# Nanobody mutations against a Burkholderiales thioredoxin

The target is a thiol-disulfide isomerase/thioredoxin from Burkholderiales.

Target sequence: MPASEPLLIACLCAAWCGTCREYEPLFDSLRSEHPGARFAWVDIEDNDEVLGPIDVENFPTLLIARGDTPLFFGTVMPHLQTLARLVQSAVDGNLPGVREAGLEGMPARIRALPSDGL

Starting nanobody, numbered sequentially: QVQLQESGGGLVQPGGSLRLSCAASGDVSSIFMVGWYRQSPGKQRELVATIDSGGYADHVYSVKGRFTISRENAKNAWYLQMNSLKPEDTGVYYCHALFRRGRDSWGQGTQVTVSS

Modelled complex:
């Protein structure tokens, strides 16, 4: 598929999570460097409908998708260098897809959230 | 899931060298990135170097030119070559794997002590 499909980079977190608070400014700094991608900060306790059948036990958990195709769904550390490498790999088309039942609907559900209500 | 085992730590004099190894067992196909972290007594664990599945390596400023992260695809192994060691490099070194899907993994750590 052409690289014209938009990237979604979504961080799944909870408000009580200290690691998430450390991660948030790193996430924001990368947003400004990748204006062609949509960065979403998702509080899953307020927006649990995005998970569908998927259980998230660890925070922060990152979803990366191109269009509706998940490319990454895993726990991340609050280090700018690792997040920057991961995002750049997605931008470059160097992440293979993640095939998992139940995950493929998550990008669309996240994109349907109000951008300011996260 | 994947299990990581570090080896190669030890006691070395300043200016000396060590090579740390990290061997992965289990399903390594979804590993995106392996990193080395270290923890000195009384301090938080800090990143040292990373290498991603495409071979892209990055090192923190304090170790650039002295440490080199590498991988050996055929053996599911990652290495940290540490040269020109200083007392400030003393700590427990951990291998860390970041997966495209699921929870990350940590090894148990290997002690590096740089002392005369």
């Amino acid at each position: 598929m052409p690289a014209s499909e938009p990237l979604l980079i979504a961080c799944l977190c909870a408000a009580w999570c200290g690691t998430c608070r450390e991660y948030e400014p790193l996430f924001d700094s990368l947003r400004s460097e990748h204006p062609g991608a949509r960065f979403a900060w998702v509080d899953i306790e307020d927006n649990d409908e995005v998970l569908g059948p998927i259980d998230v036990e660890n925070f922060p958990t990152l979803l990366i998708a191109r269009g509706d195709t998940p490319l990454f769904f895993g726990t991340v550390m609050p280090h700018l260098q690792t997040l920057a490498r991961l995002v750049q790999s997605a931008v470059d088309g160097n992440l293979p897809g993640v095939r998992e039942a139940g995950l493929e609907g998550m990008p669309a559900r996240i994109r349907a959230l109000p951008s300011d209500g996260l | 899931q994947v299990q990581l085992q570090e080896s190669g730590g030890g006691l070395v004099q300043p200016g000396g060298s060590l090579r740390l190894s990290c061997a992965a067992s289990g399903d390594v196909s979804s590993i995106f990135m392996v990193g080395w972290y270290r923890q000195s007594p009384g301090k938080q664990r800090e990143l040292v170097a990373t290498i991603d599945s495409g071979g892209y390596a990055d090192h923190v400023y304090s170790v650039k030119g002295r440490f080199t992260i590498s991988r050996e695809n055929a053996k599911n192994a990652w290495y940290l070559q540490m040269n020109s060691l200083k007392p400030e490099d003393t700590g427990v070194y951990y291998c860390h794997a970041l997966f495209r899907r699921g929870r990350d993994s940590w090894g148990q750590g290997t002690q590096v002590t740089v002392s005369s």

Every structure and effect on binding described here comes from computation, not from experiment.

## Y56→E and G102→L

What happens when the starting nanobody, the first incumbent, takes Y56→E in CDR2 and G102→L in CDR3?

Prediction: Binding is far worse, and the mutant has no reliable pose. In the incumbent, Y56 rests against target R85, while G102 forms backbone hydrogen bonds with target strand residues F73 and T75. Losing the ring or crowding the strand could each be responsible.

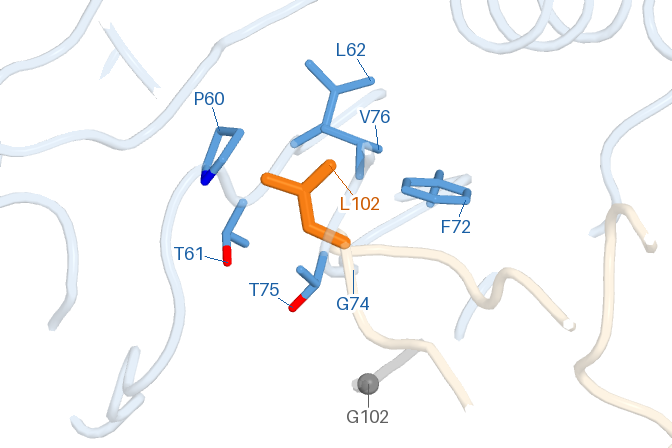
G102→L overlaid on the earlier pose near target F72, G74 and T75, with the old side chain gray, the new one orange and the target blue. Only one of the repeated predictions is pictured each time, with dashes for its possible hydrogen bonds; the discussion ignores those that don't recur across predictions.

## D52→A and Y56→F

How does CDR2 respond to D52→A with Y56→F?

Prediction: Affinity is far lower, with no dependable placement on the target. Alanine cannot make D52's salt bridge to target R85, and phenylalanine keeps Y56's ring but drops its hydroxyl. This mutant cannot separate the two effects.

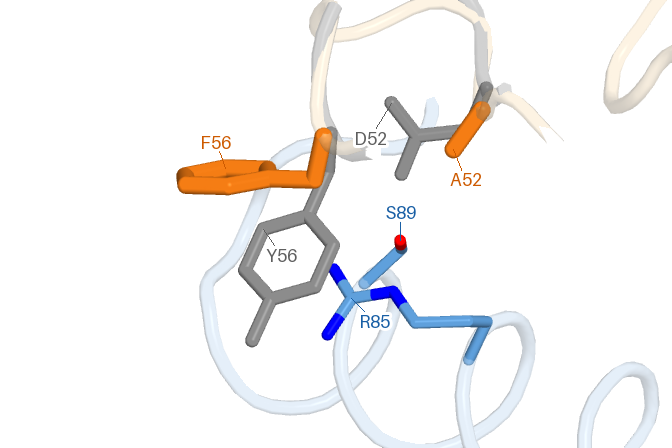
D52→A and Y56→F overlaid on the earlier pose beside target R85 and S89.

## R100→Q

What does R100→Q do in CDR3?

Prediction: Affinity is about unchanged, so the incumbent stays. Both side chains lie against target F72 and P96, and the backbone bond to target F73 survives. Glutamine trades a hydrogen bond to the target's G97 backbone for bonds to those of L71 and P96, and also touches L95. The positive charge seems dispensable.

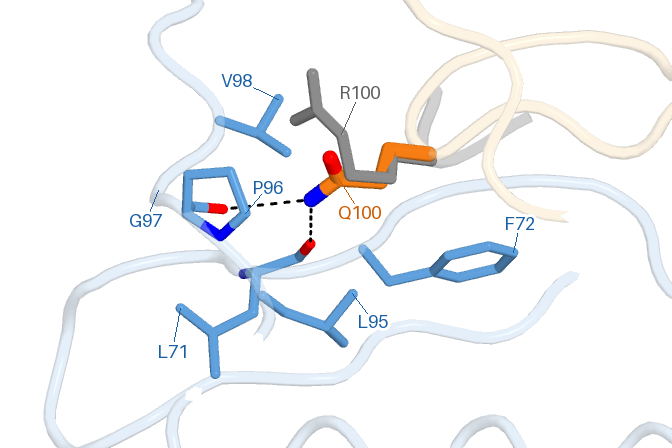
R100→Q among target L71, F72, L95, P96 and G97.

## D58→S

Does D58→S in CDR2 matter?

Prediction: The mutant binds far worse and cannot be placed with confidence. D58 only grazes target Q81, so its contacts do not explain a loss this large.

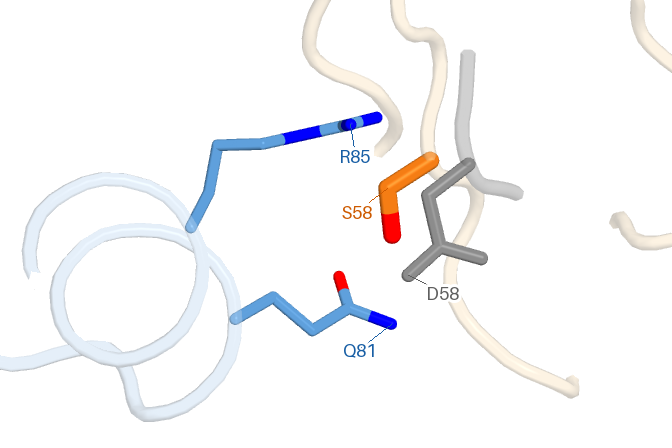
D58→S near target Q81 and R85.

## R100→M

How does R100→M compare with the incumbent?

Prediction: Affinity is lower. Methionine keeps the backbone bond to target F73 and touches L95 and P96, but loses arginine's contact with F72 and hydrogen bond to G97. Contacts also shift elsewhere. Since glutamine is tolerated, a polar tip may matter here as well as length.

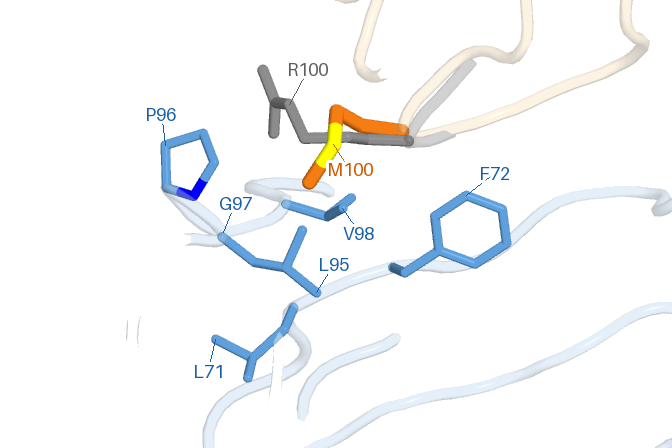
R100→M beside target F72, L95, P96 and G97.

## D52→S

What follows from D52→S alone?

Prediction: Binding is far worse, and the pose is uncertain. Serine is polar but uncharged, so it cannot replace the salt bridge to target R85. Together with the alanine mutant, this suggests that position 52 needs its acid.

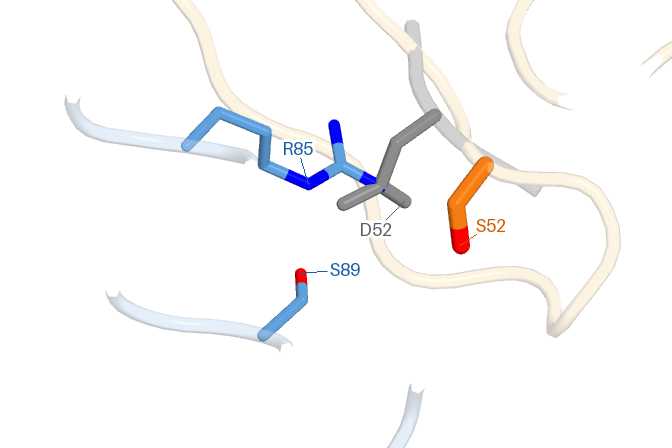
D52→S near target R85 and S89.

## M33→E

What is the effect of M33→E in CDR1?

Prediction: The mutant binds better and becomes the incumbent. Methionine simply lies against target helix residues T82 and R85. Glutamate still touches T82 but adds a hydrogen bond to it and a salt bridge to R85, probably a better match for this polar patch. Framework residues Y37 and L47 also gain contacts with target M77 and H79, respectively.

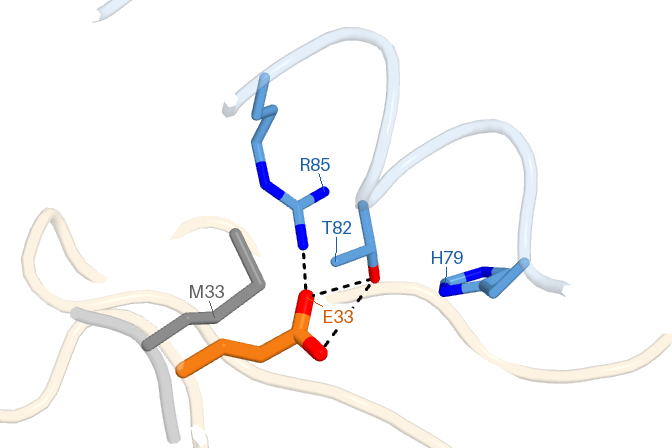
M33→E beside target H79, T82 and R85.

## F99→L and R100→A

With E33 in place, how do F99→L and R100→A in CDR3 fare?

Prediction: Affinity is lower than the incumbent's. Either residue at 99 only brushes target F72. Alanine at 100 makes a backbone bond with target F73 but gives up arginine's contact with P96, a plausible cost. Binder Y37 also loses touch with target M77.

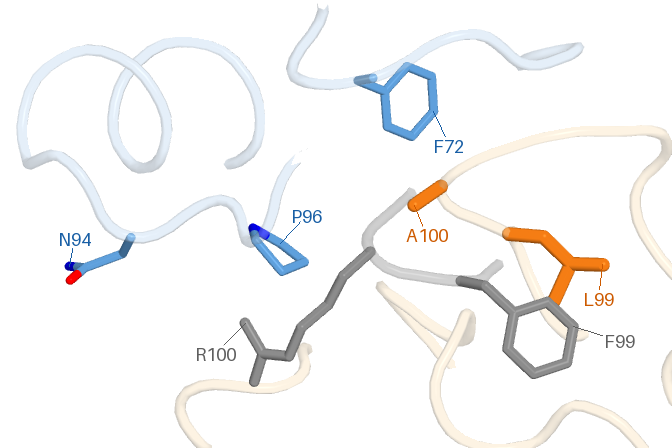
F99→L and R100→A near target F72, N94 and P96.

## R103→P

What does R103→P do to CDR3?

Prediction: Affinity is far higher, and this mutant takes over as incumbent, keeping E33. Arginine forms a salt bridge with target E100, whereas proline merely skims target N58 and T75. Binder E33 also loses its bridge to target R85. The contacts do not explain the gain; a more compact residue may let the loop settle better.

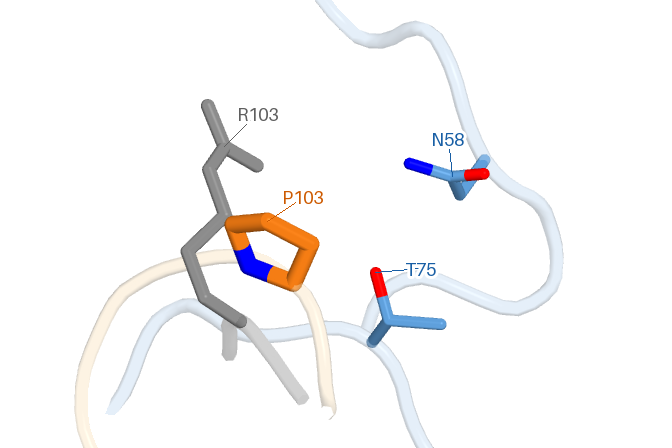
R103→P near target N58 and T75, with the old binder overlaid on the new pose.

## R100→A

How does R100→A behave by itself in this incumbent?

Prediction: It binds far worse. Alanine preserves the contact with target F72 and the backbone bond to F73, but no longer reaches P96. Binder H96 also parts from target M77. Reach toward P96 appears important, although methionine's result suggests that it is not sufficient.

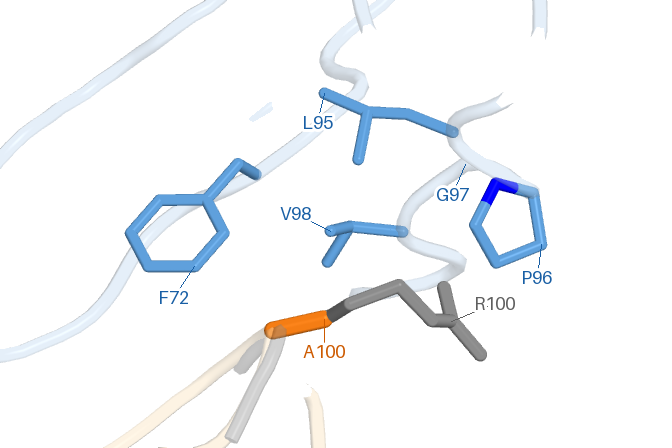
R100→A near target F72, L95 and P96.

## F99→L and R100→A with P103

What happens when F99→L and R100→A are combined in the P103 incumbent?

Prediction: Affinity is far lower. Leucine, like phenylalanine, makes only glancing contact with target F72 and G74. The binder loses the same contacts with target P96 and M77 as with R100→A alone, so that mutation could account for the drop.

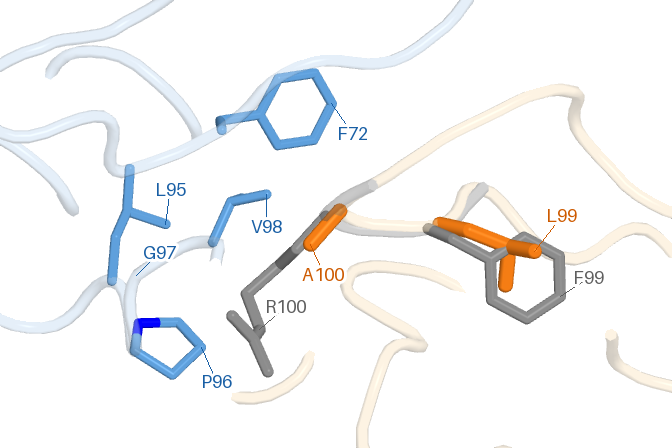
F99→L and R100→A near target F72, P96 and V98.

## L98→Q

What comes of L98→Q in CDR3?

Prediction: The mutant binds far worse, and no trustworthy pose emerges. Leucine sits against the hydrophobic target residues F72 and V76. A polar amide probably suits that surface poorly, as it would shed water without finding good hydrogen-bond partners.

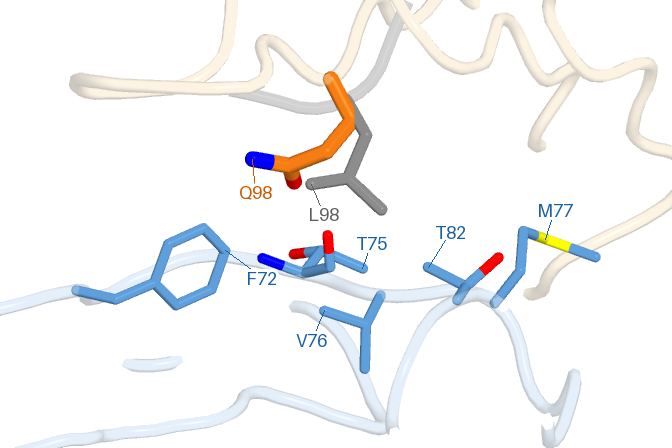
L98→Q near target F72, V76 and T82.

## P103→G and D104→N

How do the neighboring CDR3 mutations P103→G and D104→N compare with the incumbent?

Prediction: Affinity is higher, and both pass into the new incumbent. Glycine, like proline, hardly meets the target. D104 only brushes target T75 and M77, whereas asparagine hydrogen-bonds to the T75 backbone, something its amide can do as a donor.

Target R85 regains its salt bridge with binder E33 and adds a hydrogen bond with T50, though it loses its packing against Y56. Neither mutation is tested alone, so the credit belongs to the pair.

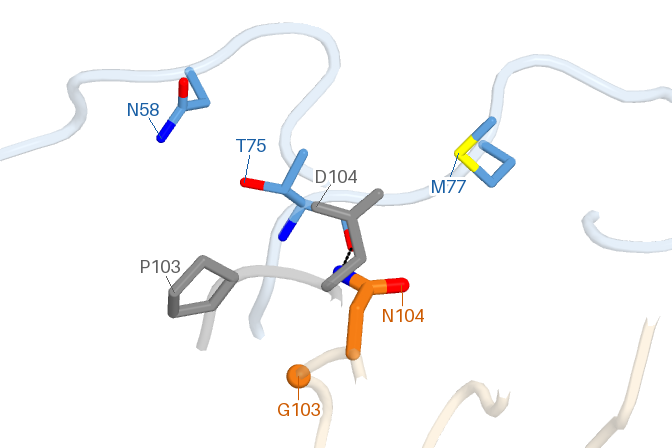
P103→G and D104→N near target N58, T75 and M77.

## L98→V and R100→V

What is the result of pairing L98→V with R100→V?

Prediction: Binding is far worse, with the pose left in doubt. In the incumbent, L98 touches target F72 and R100 touches target P96. Short, branched valine may fall short at either site, but the two effects cannot be told apart.

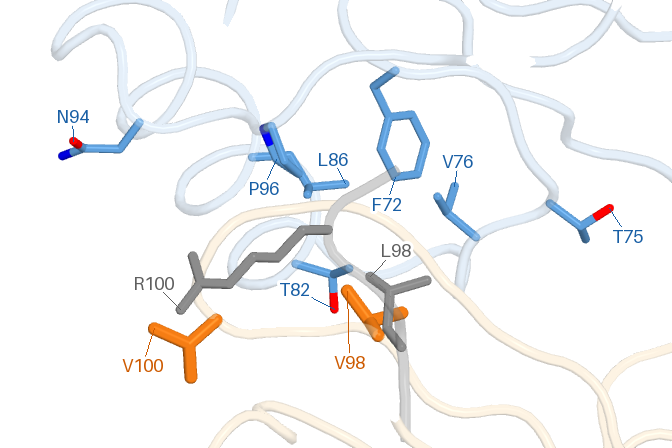
L98→V and R100→V near target F72, V76 and P96.

## E33→G

How does E33→G affect the incumbent?

Prediction: Affinity is far lower, and no convincing complex forms. Glycine removes the packing and hydrogen bond with target T82 and the salt bridge with R85. The order of glutamate, then methionine, then glycine suggests that both filling this space and matching its polarity help.

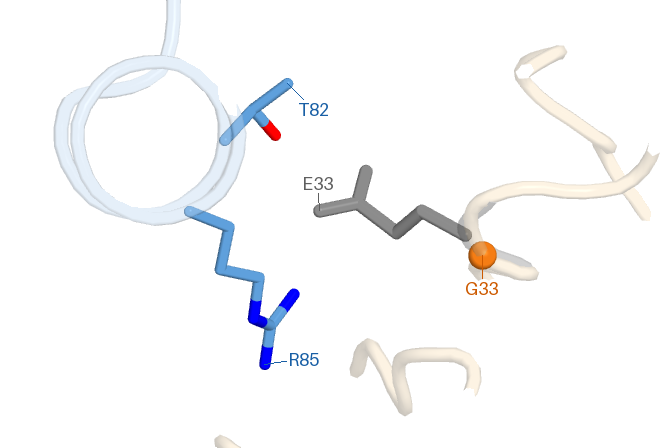
E33→G overlaid on the earlier pose beside target T82 and R85.

## G103→Y

What does G103→Y change?

Prediction: The mutant binds worse, so glycine stays. Glycine lightly touches target F73 and G74, while tyrosine finds no lasting contact. With arginine also outperformed by proline here, bulk at 103 may hinder the loop.

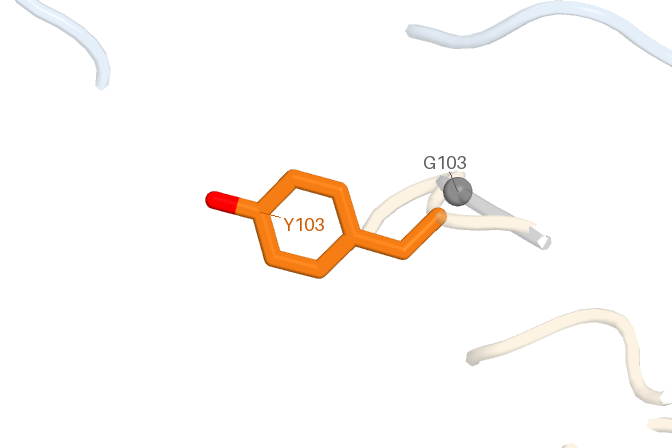
G103→Y, with no target residue close enough to be drawn.

## What this target wants

The best design is the last incumbent, which carries M33→E, R103→G and D104→N. It is predicted to bind far better than the starting nanobody, with a confidently modelled interface.

Final nanobody: QVQLQESGGGLVQPGGSLRLSCAASGDVSSIFEVGWYRQSPGKQRELVATIDSGGYADHVYSVKGRFTISRENAKNAWYLQMNSLKPEDTGVYYCHALFRRGGNSWGQGTQVTVSS

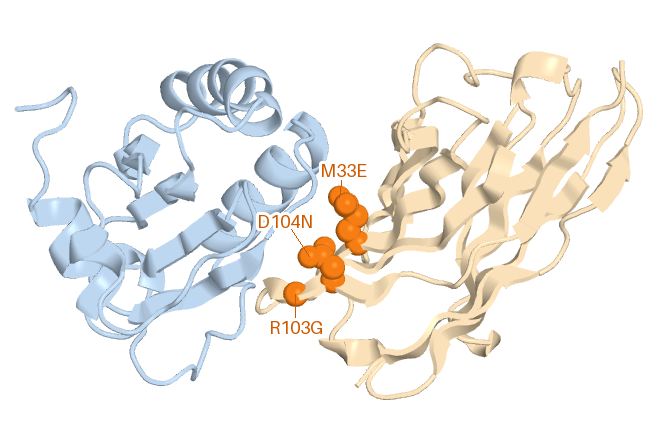
The final complex, with the target pale blue, the binder pale orange and side chains that differ from the start as orange spheres.

At the target helix, the predictions favor acidic side chains at binder positions 33 and 52, both pairing with target R85, with E33 also bonding to T82. They also favor keeping D58 near target Q81, for reasons that remain unclear. Binder F32 lies along this helix, and framework Y37, L47 and W106 cover target M77 and H79, but none of these four is mutated.

Along the target strand and loops, the predictions favor hydrophobic leucine at binder position 98 against target F72, and a long side chain with a polar tip at 100, reaching target P96. Position 103 does best with a compact residue, and the best combination is glycine there with N104 bonding to the target's T75 backbone.

The changes to avoid are removing the acids at binder positions 33, 52 or 58, making 98 polar, cutting 100 down to alanine and putting bulk at 103. Mutations at 56 and 102, and valine at 98 and 100, are predicted to do badly too, but appear only in pairs, so their individual costs are unknown.